A surface crowded with charged side chains poses a hard problem for a binder, because each charge must be repaid for the water it loses on burial. The site on this target, an ACT domain-containing protein, mixed arginines and lysines with aspartates, glutamates and a few hydrophobic groups.

Target sequence: MITRIGRGKEISVGVINEVGALAKITSFLVNHSINIEAILGYATEEGQQAGLLFITDDNFSAIEALTEGGYHEVRENDVLIVEVENKPGSLKNISECLAGNSININYLYCTTCSEGCPAKVVLSTSNNNIAAKLLAEA

Starting sequence of the 84-residue minibinder: GIELEVEYFGNSRAPLDVTVVIFDEDDNEVASASATLTPEEAREGFVFTLDFDADDDTYTVTIYAIKNGKVVSVSSYEVEPDDQ

Predicted starting complex, target first:
Amino acid sequence: MITRIGRGKEISVGVINEVGALAKITSFLVNHSINIEAILGYATEEGQQAGLLFITDDNFSAIEALTEGGYHEVRENDVLIVEVENKPGSLKNISECLAGNSININYLYCTTCSEGCPAKVVLSTSNNNIAAKLLAEA
Amino acid sequence: GIELEVEYFGNSRAPLDVTVVIFDEDDNEVASASATLTPEEAREGFVFTLDFDADDDTYTVTIYAIKNGKVVSVSSYEVEPDDQ
């Protein structure tokens, strides 16, 4: 069950997939005292594209630090932050609502915490504004 | 006149001075609104309300965010006031 729908800004960093690429980025952020609130790493075949998607407590400082550190494919994206009850079926409700209304999910990732704390789902769709309205009515 | 609502959100540890400016098709400013947002307000999203006379078909919304006296973000998009 969805308990809240919010907006968020997410940083994406593109790199070439090689051993240690993600470790370098995360160490760099920690060394600049950037707090990572949520993170997703993905990669294709070695020598190809890899990426890191994350939300911080200060995206402006994070982007500045990454750019000065030589990371060139750094962007900020609009995403939804959907809070759901930490119960079975919560993600299914999101998926079914959006699919039933022809809204594509580009990706999602989520965080959990101890029981009694809502899970947060970071969500990117083909139309975040419409998705937010649809999910608020669900 | 029309009433336009503009939502801003951003992730910052420090307060943000946010200014929204509406430009007509000739790049003339027709409205603006400003607020100083706490980190919490910026994370939750803040709605600016702007009133202006809509004589043109399209307008440009430009949003400036200032953190610790430095411009950290400028974003722009077009709106059509008749498309509600």

All structures and outcomes here were computed predictions, not laboratory measurements. Each variant was made from the working design, the best binder up to that point, and compared with it.

The first variant changed phenylalanine 9 to tyrosine and serine 73 to isoleucine. In the binder's first strand, Phe9 had rested against the target's Arg7, Gly8, Lys9 and Asp78; in its sixth, Ser73 had met target Phe60. Predicted binding was weaker, and both substitutions were dropped. No reliable pose emerged to show whether the added hydroxyl or the branched side chain was responsible.

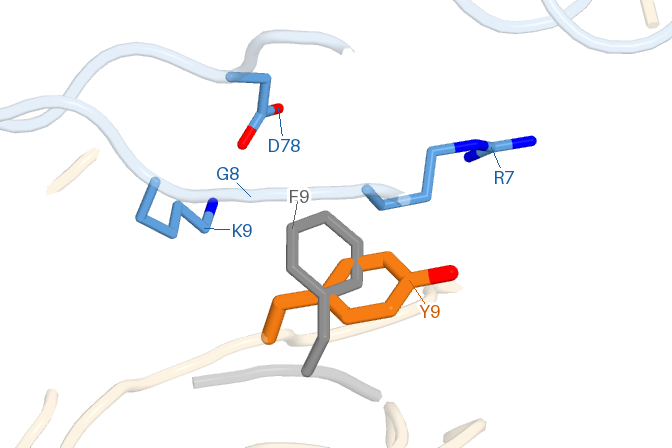
Phenylalanine 9 to tyrosine, with the old side chain gray, the new one orange, and target Arg7, Gly8, Lys9 and Asp78 blue. In every panel, a dashed line is a polar contact in that particular model; the discussion ignores those that don't recur across predictions.

Next came arginine 43 to asparagine, in the binder's helix, and valine 72 to methionine, in strand 6. Arg43 had formed a salt bridge with target Glu37, and Val72 had touched target Phe60. This looked like a large step backward in the prediction. The binder could not be placed with confidence, but a neutral asparagine could not have kept the salt bridge.

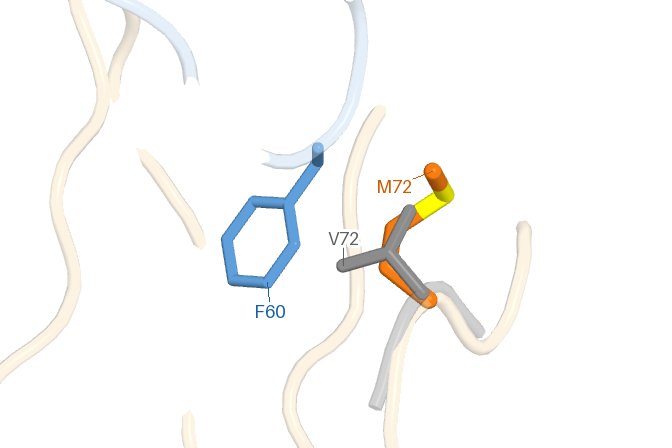
Valine 72 to methionine beside target Phe60, overlaid on the earlier pose.

Arginine 43 to asparagine was then paired with phenylalanine 9 to isoleucine, altering both the partner of target Glu37 and the ring lying along target Arg7 through Lys9. The computed verdict was a heavy loss, with the pose unresolved. The shared removal of Arg43 cast suspicion on that substitution, although neither variant isolated it.

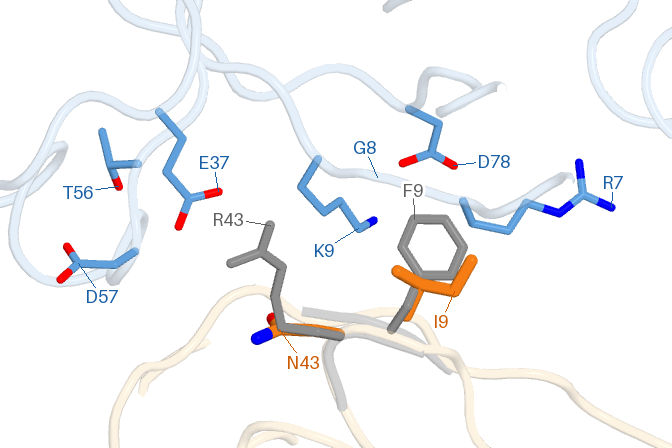
Phenylalanine 9 to isoleucine and arginine 43 to asparagine, overlaid on the earlier pose near target Arg7, Lys9 and Glu37.

Serine 12 to alanine, in the loop after strand 1, accompanied leucine 16 to valine, in strand 2. Both old residues had touched target Phe60, and Ser12 had shared a backbone hydrogen bond with target Asp57. The variant was expected to bind less well. Its geometry was uncertain, though smaller side chains may have covered that ring less fully.

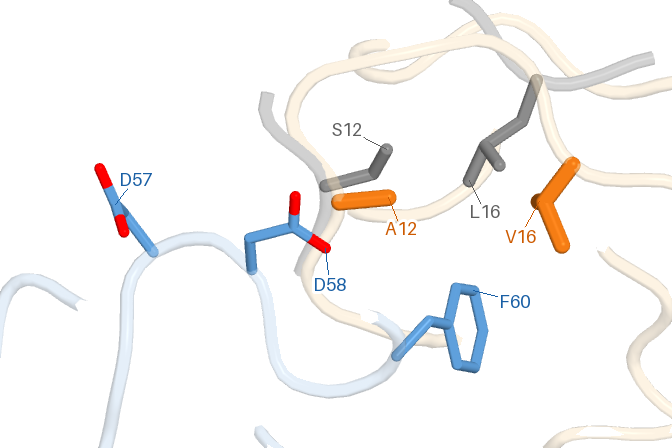
Serine 12 to alanine and leucine 16 to valine, with target Asp57, Asp58 and Phe60.

Another variant combined glutamate 7 to aspartate with asparagine 11 to glutamate. Glu7, in strand 1, had paired with target Arg7, while Asn11, in the loop, had hydrogen-bonded to the target backbone at Thr56 and Asn59. The prediction suggested a step backward and gave no dependable pose. Shorter reach at position 7, or a new negative charge near the target's acids, could have been the cause.

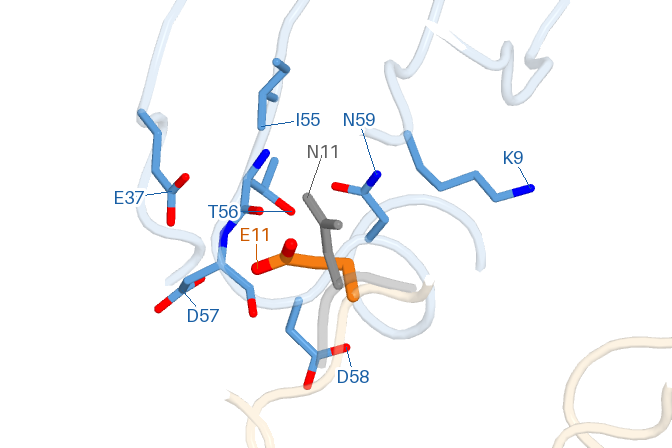
Asparagine 11 to glutamate, overlaid on the earlier pose near target Glu37, Thr56 and Asn59.

In the same loop, arginine 13 to lysine came with alanine 14 to arginine. Arg13 had bridged to target Asp57 and hydrogen-bonded to target Ser33 and Asp58; Ala14 had made no lasting contact. The predicted verdict was a loss. Without a trustworthy structure, the contacts could not explain it.

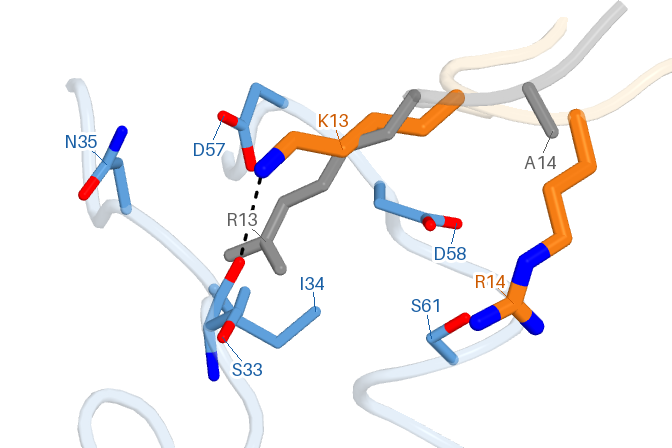
Arginine 13 to lysine and alanine 14 to arginine, with target Ser33, Asp57 and Asp58.

Glutamate 44 to aspartate shortened a helix residue that had grazed target Arg4, and serine 73 to tryptophan enlarged a neighbour of target Phe60. Modelled binding was weaker. No clear pose resulted, so crowding by the bulky indole remained only a possibility.

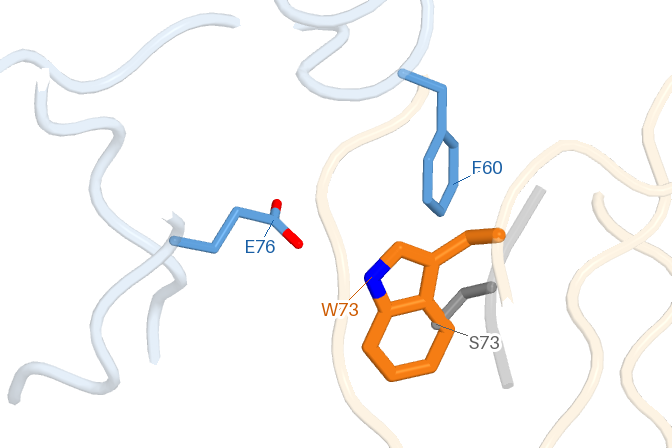
Serine 73 to tryptophan, with target Phe60 and Glu76.

Asparagine 11 to tyrosine and arginine 43 to lysine replaced the partners of the target's Thr56 backbone and Glu37, respectively. In the prediction this looked like a setback, and the placement was uncertain. Lysine preserved the charge, so the cost may have lain in losing the hydrogen-bonding geometry of the amide or the guanidinium. The starting sequence remained the working design.

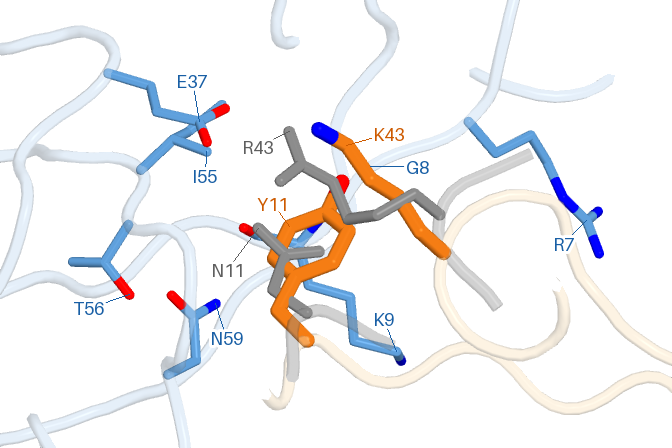
Asparagine 11 to tyrosine and arginine 43 to lysine, with target Glu37, Thr56 and Asn59.

Serine 12 to valine was tried with valine 72 to phenylalanine. Both positions had contacted target Phe60, with Ser12 also bonded to the backbone of target Asp57. The computed verdict was a gain, and both substitutions entered the working design. Phe72 lay against target Phe60, while Val12 only brushed target Asp57 and Asp58. The pose shifted: binder Phe9 and Asn11 gained hydrogen bonds to target Lys9, and binder Arg13 lost those to target Ser33 and Asp58. Contact between aromatic rings plausibly buried more nonpolar surface, but its contribution was not isolated.

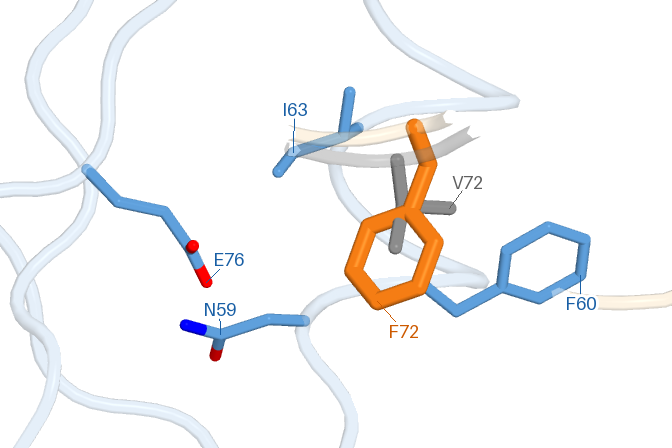
Valine 72 to phenylalanine near target Phe60 and Ile63, with the old binder overlaid on the new pose.

Glycine 10 to tyrosine then accompanied arginine 13 to lysine. In the loop, Gly10 had scarcely reached target Lys9, while Arg13 had lain against target Asp57 and Asp58. Predicted binding was stronger, and both were carried forward. Tyr10 contacted the target's Lys9, Asn59 and Glu76, hydrogen-bonding to the glutamate, and Lys13 kept the salt bridge to target Asp57. As the pose moved again, binder Glu7 switched its salt bridge from target Arg7 to Arg4 and paired with the backbone of target Arg7. The tyrosine's added contacts seemed the likelier source of the gain.

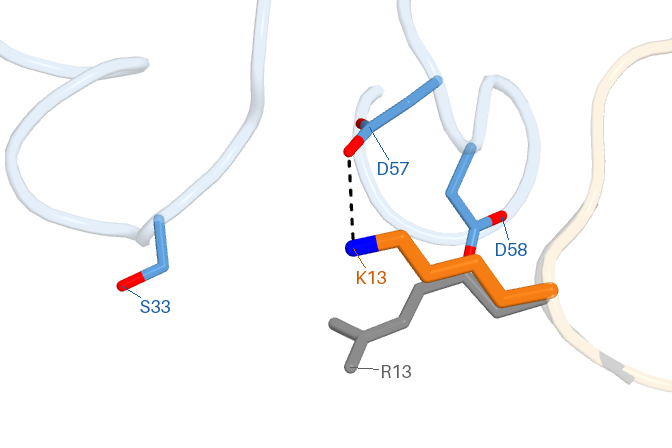
Arginine 13 to lysine near target Ser33, Asp57 and Asp58, with the old binder overlaid on the new pose.

Tyrosine 10 to phenylalanine removed the hydroxyl from the partner of target Glu76, while tyrosine 77 to valine, in strand 6, removed a ring resting on target Arg7. This looked like a major computed setback. Val77 still touched that arginine, but Phe10 met target Phe60 instead of its former partners, and the binder lost contacts with target Lys120. The hydroxyl may have anchored the loop, although the smaller residue at 77 could also have mattered.

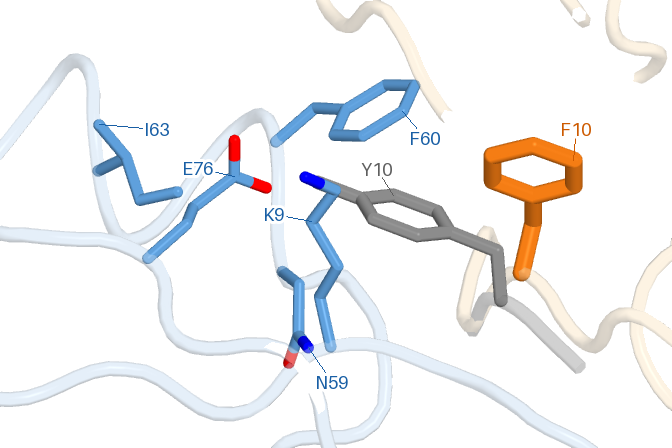
Tyrosine 10 to phenylalanine, with target Lys9, Asn59, Phe60 and Glu76.

Asparagine 11 to glutamine was combined with tyrosine 77 to methionine. Asn11 by now hydrogen-bonded to target Glu37 as well as Thr56 and Asn59, and Tyr77 lay on target Arg7. The predicted verdict was a large loss, with no settled pose. An extra methylene may have misaligned the amide, and methionine offered the arginine no flat face.

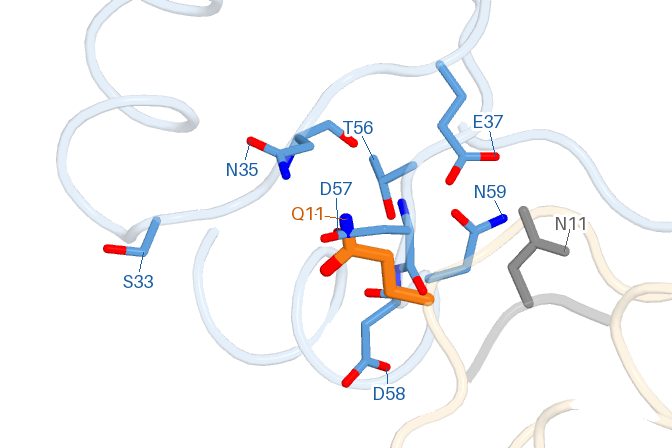
Asparagine 11 to glutamine, overlaid on the earlier pose near target Glu37, Thr56 and Asn59.

Valine 12 to threonine came with lysine 67 to arginine, in strand 5. Val12 had skimmed the target's Asp57, Asp58 and Phe60, and Lys67 had leaned on that same ring. Binding was predicted to weaken. Thr12 gained a hydrogen bond to target Asp58 and Arg67 stayed on target Phe60, but binder Tyr10 lost its packing against target Glu76. The new bond perhaps did little more than replace one to water.

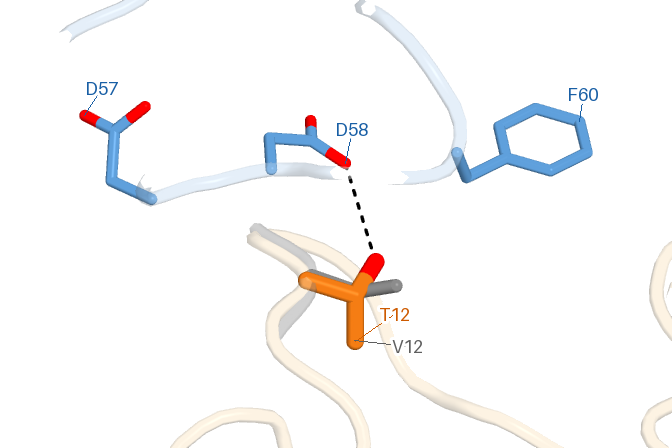
Valine 12 to threonine, with target Asp57, Asp58 and Phe60.

Valine 12 to leucine and tyrosine 77 to histidine revisited the light contact near target Asp57 and the ring on target Arg7. The modelled result looked much worse. No credible pose was available, leaving both a crowded loop and poorer cover for the arginine as possible reasons.

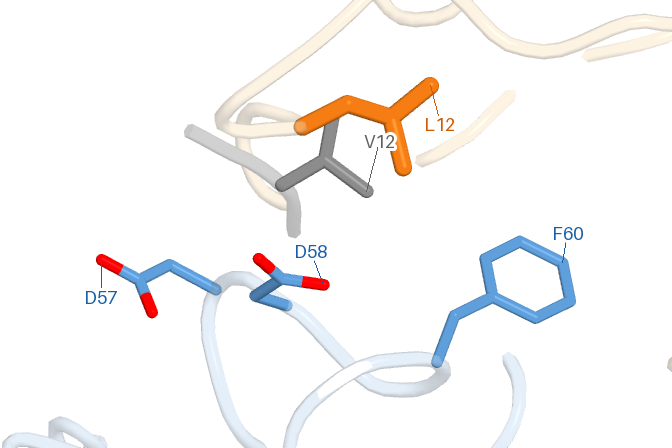
Valine 12 to leucine, with target Asp57, Asp58 and Phe60.

Glutamate 7 to tryptophan and tyrosine 10 to tryptophan replaced the salt-bridge partner of target Arg4 and the hydrogen-bond partner of target Glu76. The computed verdict was a steep loss. The binder's position was unclear, but bulky indoles presumably could not reproduce those polar pairings.

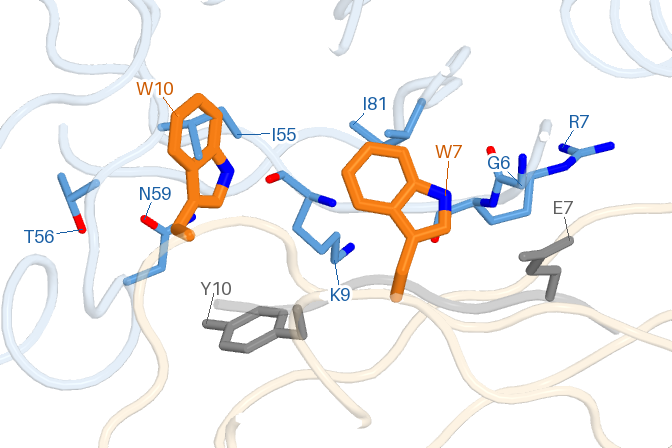
Glutamate 7 and tyrosine 10 each to tryptophan, overlaid on the earlier pose near target Arg7, Lys9 and Asn59.

Valine 12 to threonine returned alongside arginine 43 to glutamate. Val12 had made only glancing contacts, whereas Arg43 had bridged to target Glu37 and bonded through its backbone to target Lys120. Predicted binding was far weaker. Thr12 hardly touched the target, and Glu43 kept the backbone bond but put a negative charge beside target Glu37. Repulsion in place of attraction was the likely cost, consistent with the earlier losses when Arg43 was replaced.

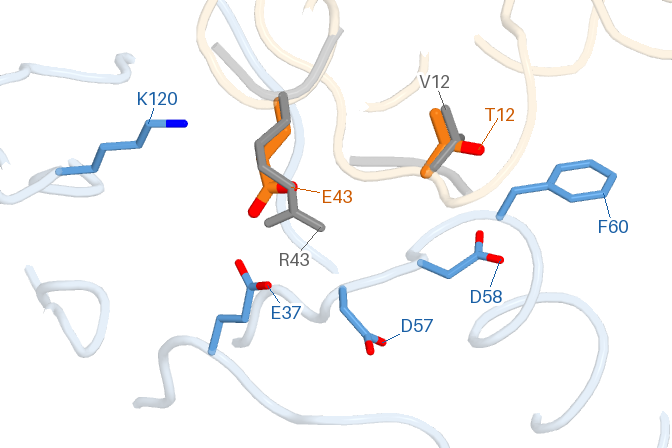
Arginine 43 to glutamate and valine 12 to threonine, with target Glu37, Asp57, Asp58 and Lys120.

In strand 6, tyrosine 77 to leucine was paired with glutamate 78 to lysine. Tyr77 had covered target Arg7, and the backbone of Glu78 had hydrogen-bonded to target Asn129. This looked like a long step backward in the prediction. Leu77 still reached the arginine, but Lys78 lost the hydrogen bond. Every replacement of Tyr77 had fared badly, suggesting that its broad ring suited the flat guanidinium, though each came with another substitution.

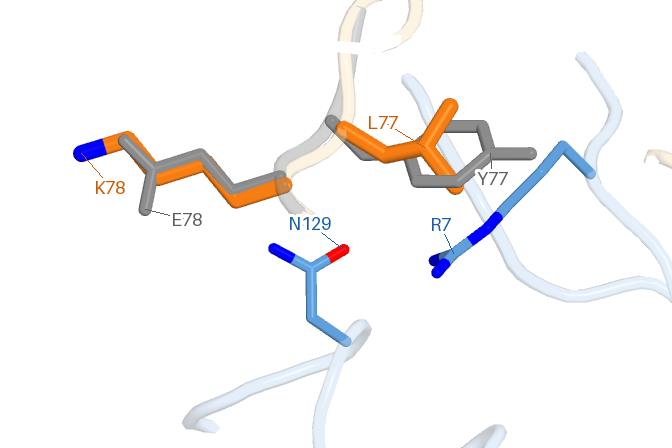
Tyrosine 77 to leucine and glutamate 78 to lysine, with target Arg7 and Asn129.

Serine 75 to threonine was tried with proline 81 to alanine. Ser75, in strand 6, had hydrogen-bonded to target Asp78, while Pro81, in the tail, had no consistent partner. The predicted verdict was a gain, and both were kept. Thr75 only grazed the target's Arg7, Lys9 and Asp78, and Ala81 made no lasting contact, so the contacts did not explain the improvement.

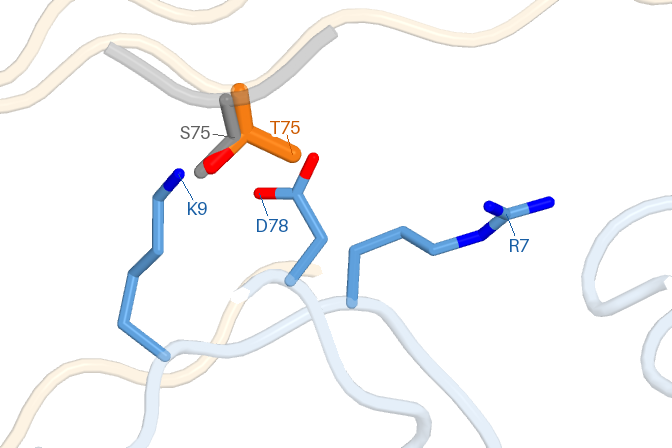
Serine 75 to threonine, with target Arg7, Lys9 and Asp78.

That variant was the best overall, with a confidently modelled interface and a far better predicted standing than the start. It carried Tyr10, Val12, Lys13, Phe72, Thr75 and Ala81.

Final sequence: GIELEVEYFYNVKAPLDVTVVIFDEDDNEVASASATLTPEEAREGFVFTLDFDADDDTYTVTIYAIKNGKVFSVTSYEVEADDQ

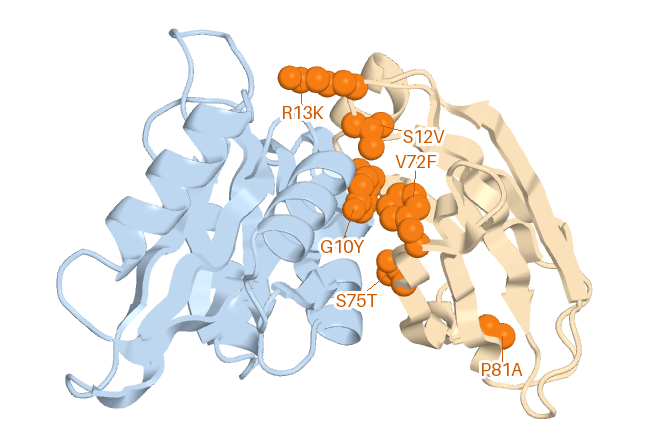
The whole final complex, with the target pale blue, the binder pale orange, and side chains that differ from the start as orange spheres.

The predictions favored a binder that answered the target's charges individually: Glu7 for target Arg4, Lys13 for target Asp57, and Arg43 for target Glu37. They also favored aromatic rings, with Phe9 against target Gly6, Ile81 and Lys120, Phe72 on target Phe60, Tyr77 on target Arg7, and Tyr10 offering a hydrogen bond to target Glu76. Backbone bonds from binder positions 7 and 9 to target Arg7, together with the short amide of binder Asn11, appeared to hold these groups in register.

Because substitutions came in pairs, each preference remained an inference. On that footing, the predictions argued against removing or reversing the charge at binder position 43, enlarging Asn11, giving up the tyrosine at 10 or 77, and putting tryptophan at 7, 10 or 73. Added bulk seemed to suit this target best where it met a hydrophobic partner or brought a well-placed hydrogen bond.